The surface that the nanobody covered on its target, a carbohydrate kinase PfkB domain-containing protein from a Euryarchaeota archaeon, comprised several strands, an adjoining loop and a helix rich in aromatic residues. All structures and effects on binding described here were computed, and none was measured. Residues were numbered sequentially along each chain, without an antibody numbering scheme.

Target sequence: MAQAKRFLRVASTEGLLRFTAVVVATLGPRGSAIYSRDGKIRIPRVPPKRVVDVTGAGDAYRAGFYAGLSRGLDLRRCGILGSSVASFVVEAPGTQTHLPTWAQALSRARKFASF

Starting nanobody, the first running best: QVQLVESGGGLVQAGGSLRLSCAVSGRTSSIIAAGWFRQAPGKEREFVATILWSGGNTLYADSVKGRFTISRDTAKNMVFLQMNSLKIEDTALYYCAVLNPALVAFVADPSAYQYWGQGTQVTVSS

Predicted starting complex, target first:
Amino acid sequence: MAQAKRFLRVASTEGLLRFTAVVVATLGPRGSAIYSRDGKIRIPRVPPKRVVDVTGAGDAYRAGFYAGLSRGLDLRRCGILGSSVASFVVEAPGTQTHLPTWAQALSRARKFASF
Amino acid sequence: QVQLVESGGGLVQAGGSLRLSCAVSGRTSSIIAAGWFRQAPGKEREFVATILWSGGNTLYADSVKGRFTISRDTAKNMVFLQMNSLKIEDTALYYCAVLNPALVAFVADPSAYQYWGQGTQVTVSS
Repeated sequence: MAQAKRFLRVASTEGLLRFTAVVVATLGPRGSAIYSRDGKIRIPRVPPKRVVDVTGAGDAYRAGFYAGLSRGLDLRRCGILGSSVASFVVEAPGTQTHLPTWAQALSRARKFASF
Repeated sequence: QVQLVESGGGLVQAGGSLRLSCAVSGRTSSIIAAGWFRQAPGKEREFVATILWSGGNTLYADSVKGRFTISRDTAKNMVFLQMNSLKIEDTALYYCAVLNPALVAFVADPSAYQYWGQGTQVTVSS
């Protein structure tokens, strides 16, 4: 407890970027960008078959991103998975009513990187 | 504790400009990013722009890119939003917000932000 509080207190404004290791910006039709200490990574938009309802696209992106992280994938692949999951969710009305299976998410993601 | 107070909202004709300001006070040494969100009646709070405090990188929603400019003054702990070429659809309550420290932060997600101002109304008329 004291070590964590001391660690956070020592982190100056410049040093607080060390605690936020990754900043993700989802940009809708323009895809997304990932910022880290190693620089900026531009993530392409994984195209949906059609856009019916964008509600829940952000939640879908986050779910795919974290699924990639939990599997030890690099940041670029995590972003592509996030975009892939979102691409399915926007094809139907409502939130989380049309979540892809892992195999479905990978099938679209593989057009942009090896998985 | 961090407090945010927005100002600069008002009524403006389409095609006009406004400059919003956000004064950040309290424990400001921990700011890592700050941003603007907006909420129109009957709609969800929408990402507008964010700026990384240390490096100054800026991020914009597609709907405002090229028209709006976010900036900050780290010495005065101020965040600004210059809004040009305003459209009727820009009408909303505009909020300033400060990002939570986290391992991964999704800046377009309002849940990534810990501290919020009360909002300032921007109304664009034809």

The first mutant combined I32Q in CDR1 with P101T and A108G in CDR3. I32 had grazed target L17 and T20, P101 target T20, and A108 target T26. It ranked worse than the start and could not be placed reliably on the target, which such light contacts did not explain.

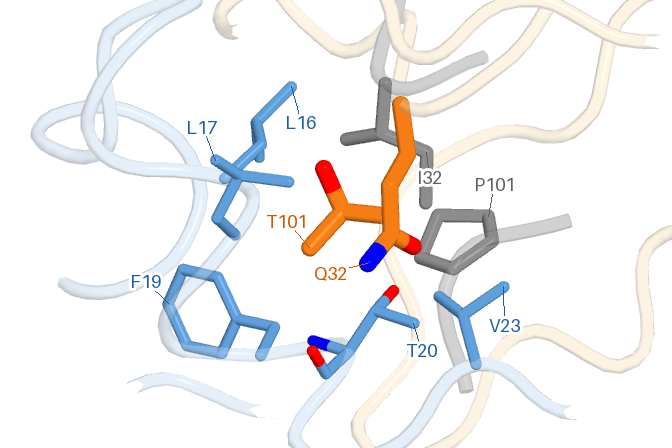
I32Q and P101T on the earlier pose near target L17 and T20, with old side chains gray, new ones orange and target residues blue. Each close-up shows one of several predicted models, with close polar atoms joined by dashes; the text follows the consensus of the predictions, so the two can differ.

Next came S30L, I31M and A102G. Only A102 had held a steady contact, a backbone hydrogen bond to target T20. Predicted binding was reduced, and no dependable pose emerged. Glycine may have loosened CDR3, although its effect was not isolated.

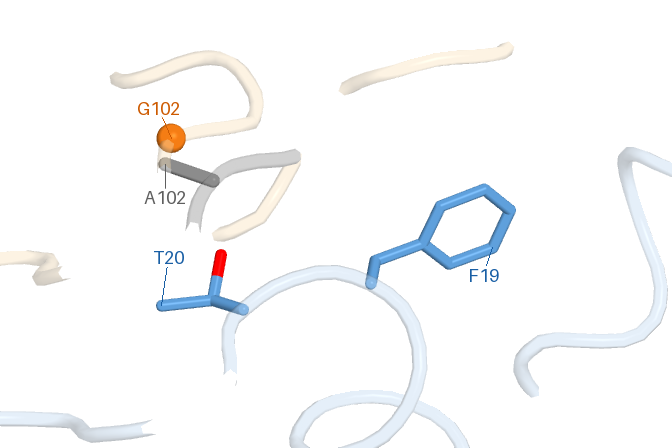
A102G beside target F19 and T20.

A102P, F106V and D109I all lay in CDR3. A102 had bonded to target T20, F106 had nestled among target V24, Y61, R62, F65 and Y66, and D109 had formed a salt bridge with that arginine. The swaps were expected to hurt. The pose was uncertain, but valine probably could not fill the ring's space, and isoleucine could not pair with a charge.

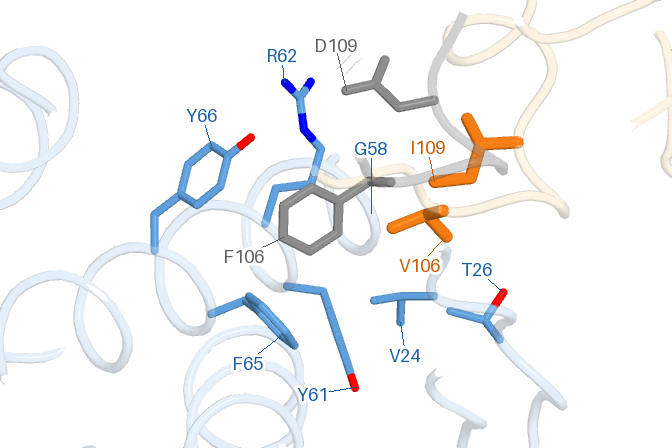
F106V and D109I near target V24, Y61, R62, F65 and Y66.

S29F, A105G and A108G followed. S29 had lacked a steady partner, A105 had made backbone hydrogen bonds with target V22 and V24, and A108 had brushed target T26. This mutant ranked worse, without a trustworthy pose to show which swap was responsible.

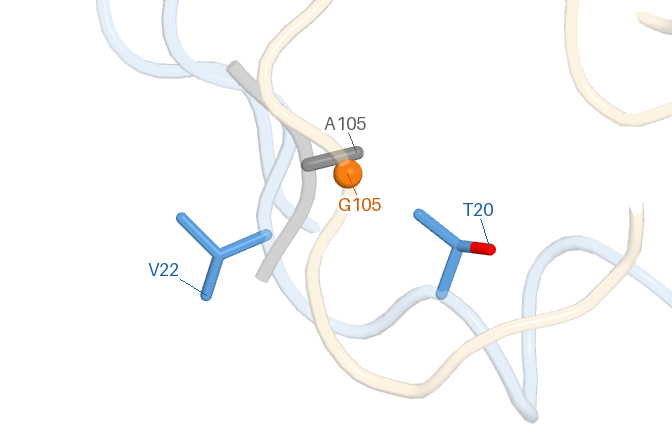
A105G on the earlier pose, with target T20 and V22.

L52K and P101F replaced residues lightly touching target V23 and T20, respectively, while F106Y altered the ring against the target helix. Together they were predicted to impair binding, and the placement became doubtful. A charge or hydroxyl may have been costly in these largely nonpolar surroundings.

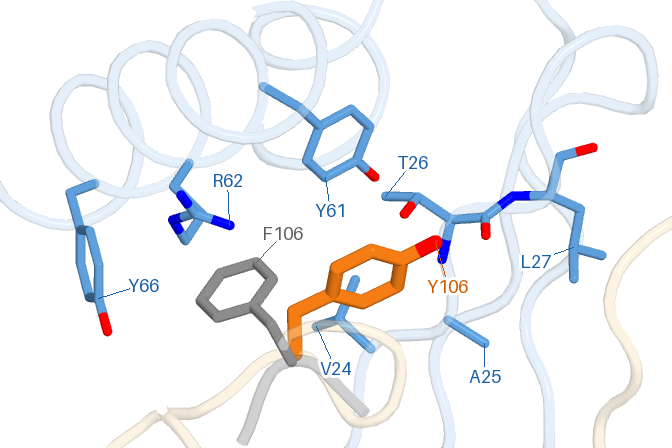
F106Y on the earlier pose, among target V24, Y61, R62 and Y66.

T28P and S54K, at positions without lasting contacts, accompanied A105Y, where alanine had paired with target V22 and V24. Predicted binding fell. No reliable complex was obtained, possibly because tyrosine was too bulky where the two backbones met.

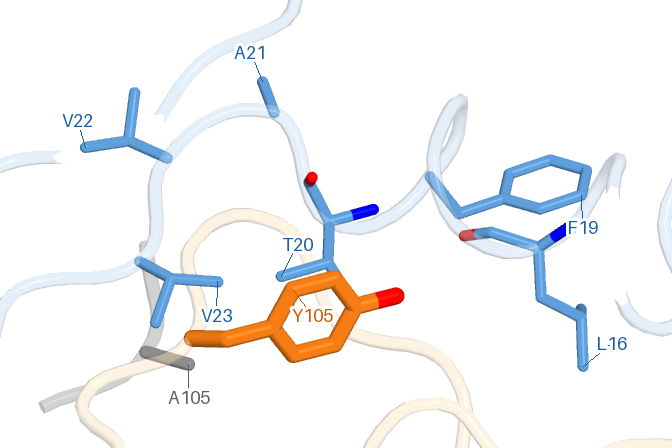
A105Y on the earlier pose, near target T20, A21 and V22.

Another mutant carried I31M, N57D and L103Y. I31 had made no steady contact, N57 in CDR2 had grazed target Y35, and L103 had bonded to the backbone of target A21 and V22. It ranked better and became the running best. M31 now brushed target L17, D57 rested against target Y35, and Y103 kept the backbone bonds while leaning on target A21. Closer packing plausibly helped, though no single swap could be credited.

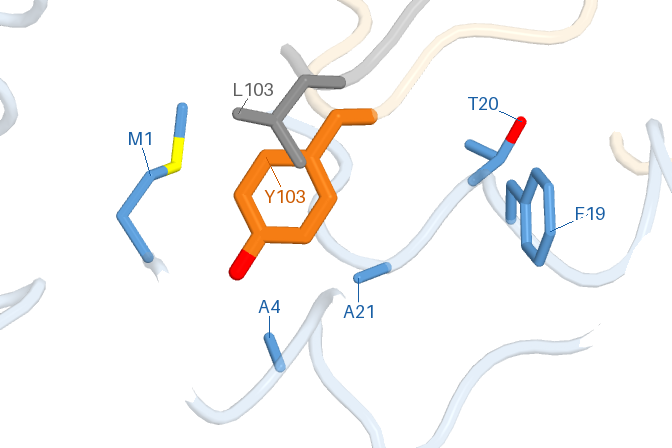
L103Y near target F19, T20 and A21.

On this background, S30V and L99T changed residues without steady partners, and A105F replaced the alanine bonded to target V22 and V24. Predicted binding was greatly reduced, leaving no credible pose. As with tyrosine, a ring at binder position 105 may have obstructed backbone pairing.

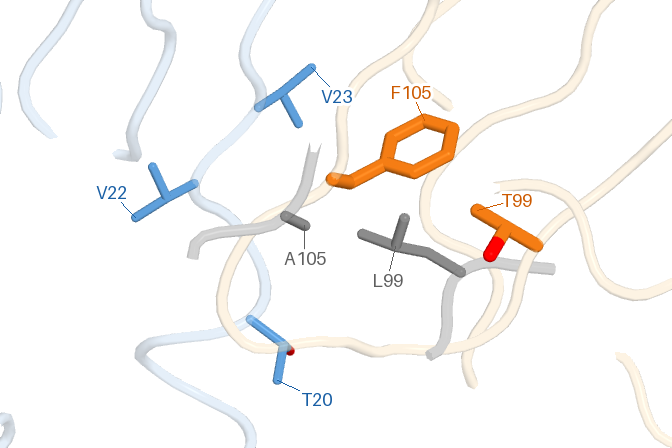
A105F and L99T with target T20, V22 and V23.

I32L, A102Y and Y103M were tried together. I32 had lain against target L17 and T20, A102 had bonded to target T20, and Y103 had paired with target A21 and V22. The mutant ranked far worse, and its position was unresolved. Reshaping several neighbors at once may have spoiled the fit around the target loop.

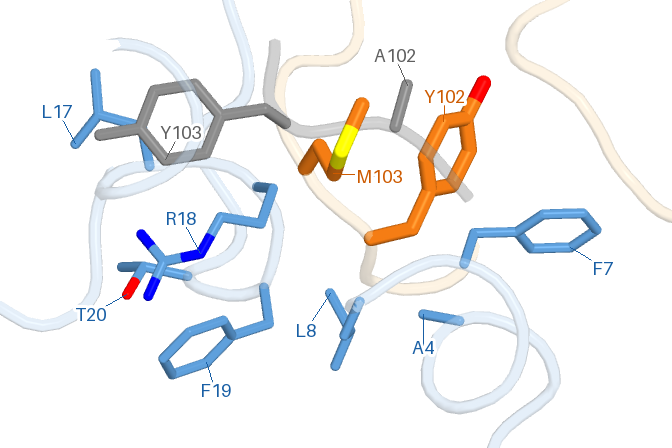
Y103M and A102Y near target L17, F19 and T20.

The next swaps were L99F, Y103A and F106Y. L99 had lacked a stable contact, Y103 had leaned on target A21, and F106 had sat between target V24 and the helix. They were expected to hurt substantially. No pose was dependable, but the recurrence of F106Y was consistent with a poorly tolerated hydroxyl.

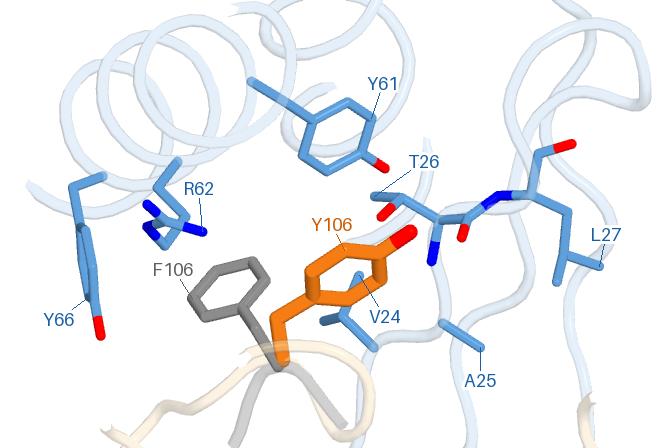
F106Y on the earlier pose, beside target V24, Y61 and Y66.

L59V, Y103T and A105G each shrank a residue. L59 had rested on target A25, while Y103 and A105 had paired with the target backbone at A21, V22 and V24. Predicted binding was greatly improved, making this the running best. The pose shifted with those backbone bonds intact. T103 met target L16, V59 skimmed target A25 to L27, binder I32 settled onto target A21 and V23, and binder D57 gained a hydrogen bond to target Y35. Binder D62 lost its salt bridge to target R30, and binder V104 its contact with target Y66. Smaller residues may have allowed a closer seating, although A105G had also appeared in a losing mutant and could not be credited alone.

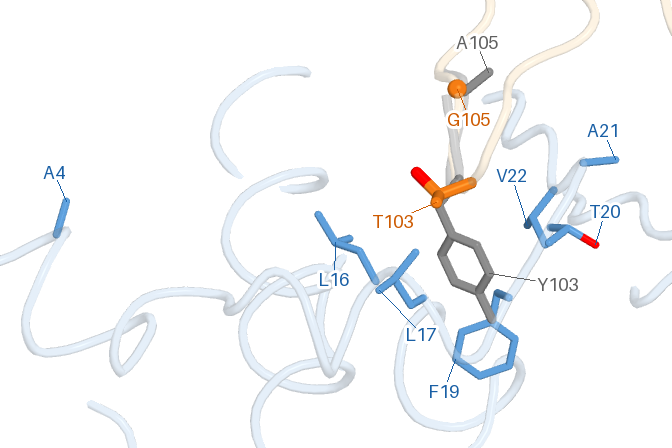
Y103T and A105G with target L16, A21 and V22.

I32G, D57N and A112D were then introduced. I32 had covered target A21 and V23, D57 had hydrogen-bonded to target Y35 and formed a salt bridge with target K40, and A112 had no steady partner. This mutant ranked far worse. G32 lost contact, and N57 kept only its packing against target Y35. Binder L99 and P101 left target V23, and P101 lost a backbone bond to target A21. D112 gained a salt bridge to target R62, but binder D109 approached the like-charged target D59. The losses apparently outweighed the new bridge.

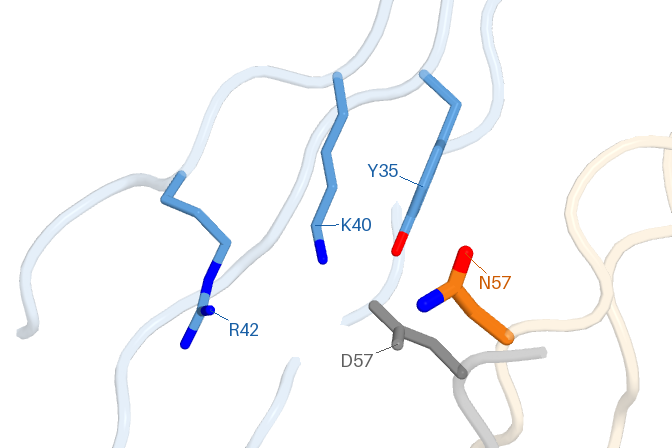
D57N with target Y35, K40 and R42.

Within CDR3, L99P, N100S and T103P replaced a leucine lying on target V23, an asparagine grazing target A21 and a threonine paired with target A21 and V22. They were predicted to impair binding severely, and no convincing pose remained. Proline, which lacks an amide hydrogen and restricts the backbone, probably disrupted the pairing.

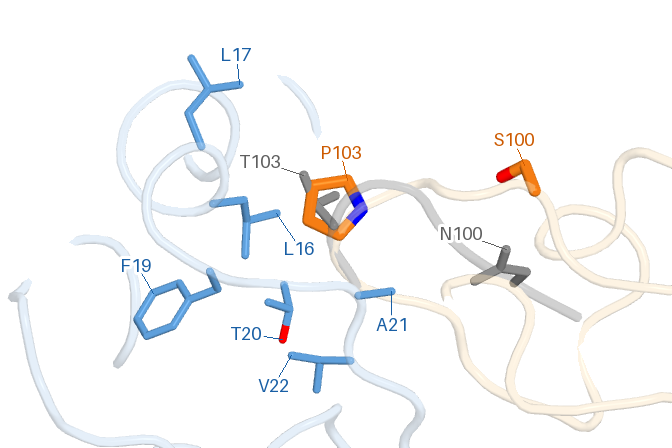
T103P and N100S near target T20, A21 and V22.

S54G, D109N and A112D came next. Of the old residues, only D109 had touched the target, lightly, at R62. The combination was expected to help and was carried forward as the running best. N109 still grazed that arginine, while G54 and D112 made no steady contact, so the contacts did not explain the gain.

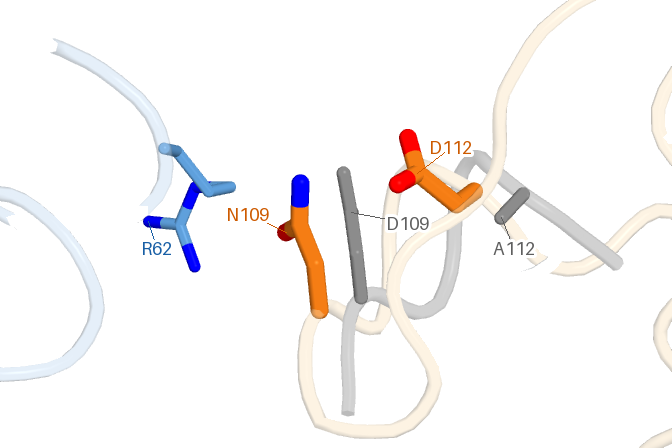
D109N and A112D with target R62.

G105L, F106V and V107W altered consecutive residues. G105 had paired with target V22 and V24, F106 had lodged against the helix, and V107 had bonded to target V24 while resting on target A25. Predicted binding dropped sharply, with no reliable placement. The swaps may have crowded the strand while leaving a cavity beside the helix.

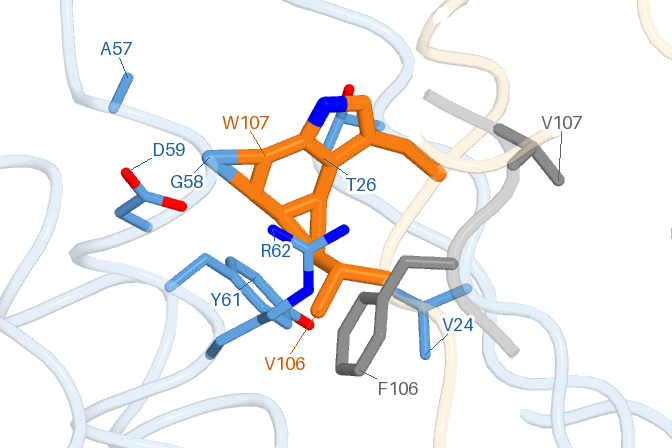
F106V and V107W near target V24, T26, Y61 and R62.

A further mutant combined T58I, F106W and N109R. T58 had no lasting contact, F106 had occupied the site between target V24 and the helix, and N109 had brushed target R62. It ranked worse. I58 remained free, and W106 kept the ring's contacts and added a hydrogen bond to target Y66, but R109 pressed against target R62. Repulsion between the arginines was a plausible cause, though the larger ring may have contributed.

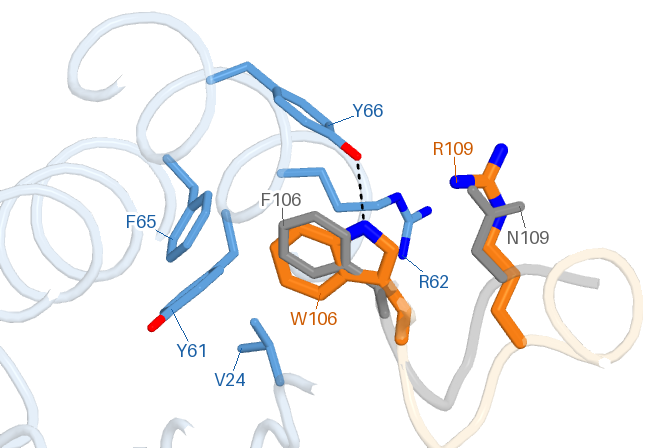
F106W and N109R among target V24, Y61, R62, F65 and Y66.

D57N, T103L and G105A restored starting residues. D57 had engaged target Y35 and K40, while T103 and G105 had paired with target A21, V22 and V24. The mutant ranked far worse. In a shifted pose, N57 lacked the hydrogen bond and salt bridge, L103 lost the bond to target A21, and A105 stayed paired. Binder L52 replaced binder I32 and P101 on target V23, binder V59 settled on target A25, and binder K65 neared the like-charged target R30. Both the lost polar contacts and the altered seating probably mattered.

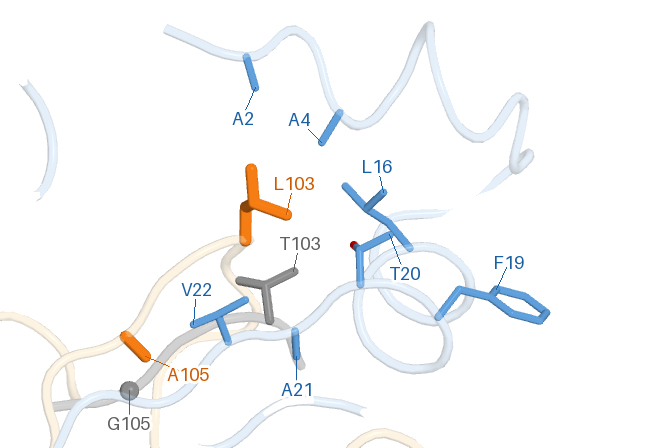
T103L and G105A near target L16, A21 and V22.

The best design overall carried I31M, S54G, N57D, L59V, L103T, A105G, D109N and A112D. It ranked far better than the start, and its interface was predicted with confidence.

Final sequence: QVQLVESGGGLVQAGGSLRLSCAVSGRTSSMIAAGWFRQAPGKEREFVATILWGGGDTVYADSVKGRFTISRDTAKNMVFLQMNSLKIEDTALYYCAVLNPATVGFVANPSDYQYWGQGTQVTVSS

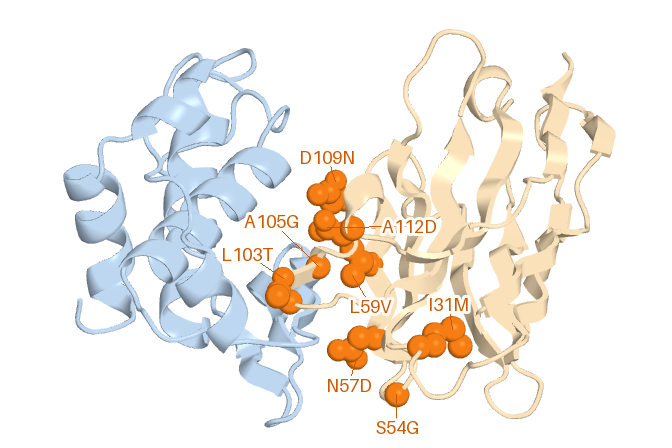
The final complex, with the target pale blue, the binder pale orange and side chains differing from the start as orange spheres.

The predictions favored a binder whose CDR3 paired its backbone, at positions 103, 105 and 107, with target A21, V22 and V24. Compact residues suited this stretch, with threonine at 103 and glycine at 105 faring best in combination. Nonpolar side chains surrounded the pairing: binder V104 on target V22 and F65, binder F106 between target V24 and the helix, binder V107 on target A25, and binder I32, L99 and P101 around target V23. In CDR2, an aspartate at 57 complemented target Y35 and K40.

The predictions disfavored mutants with bulky residues at binder position 105, proline at 102 or 103, valine, tyrosine or tryptophan at 106, a lost charge at 57, or arginine at 109 facing target R62. Because every mutant carried several swaps, each of these preferences remained an inference from combinations.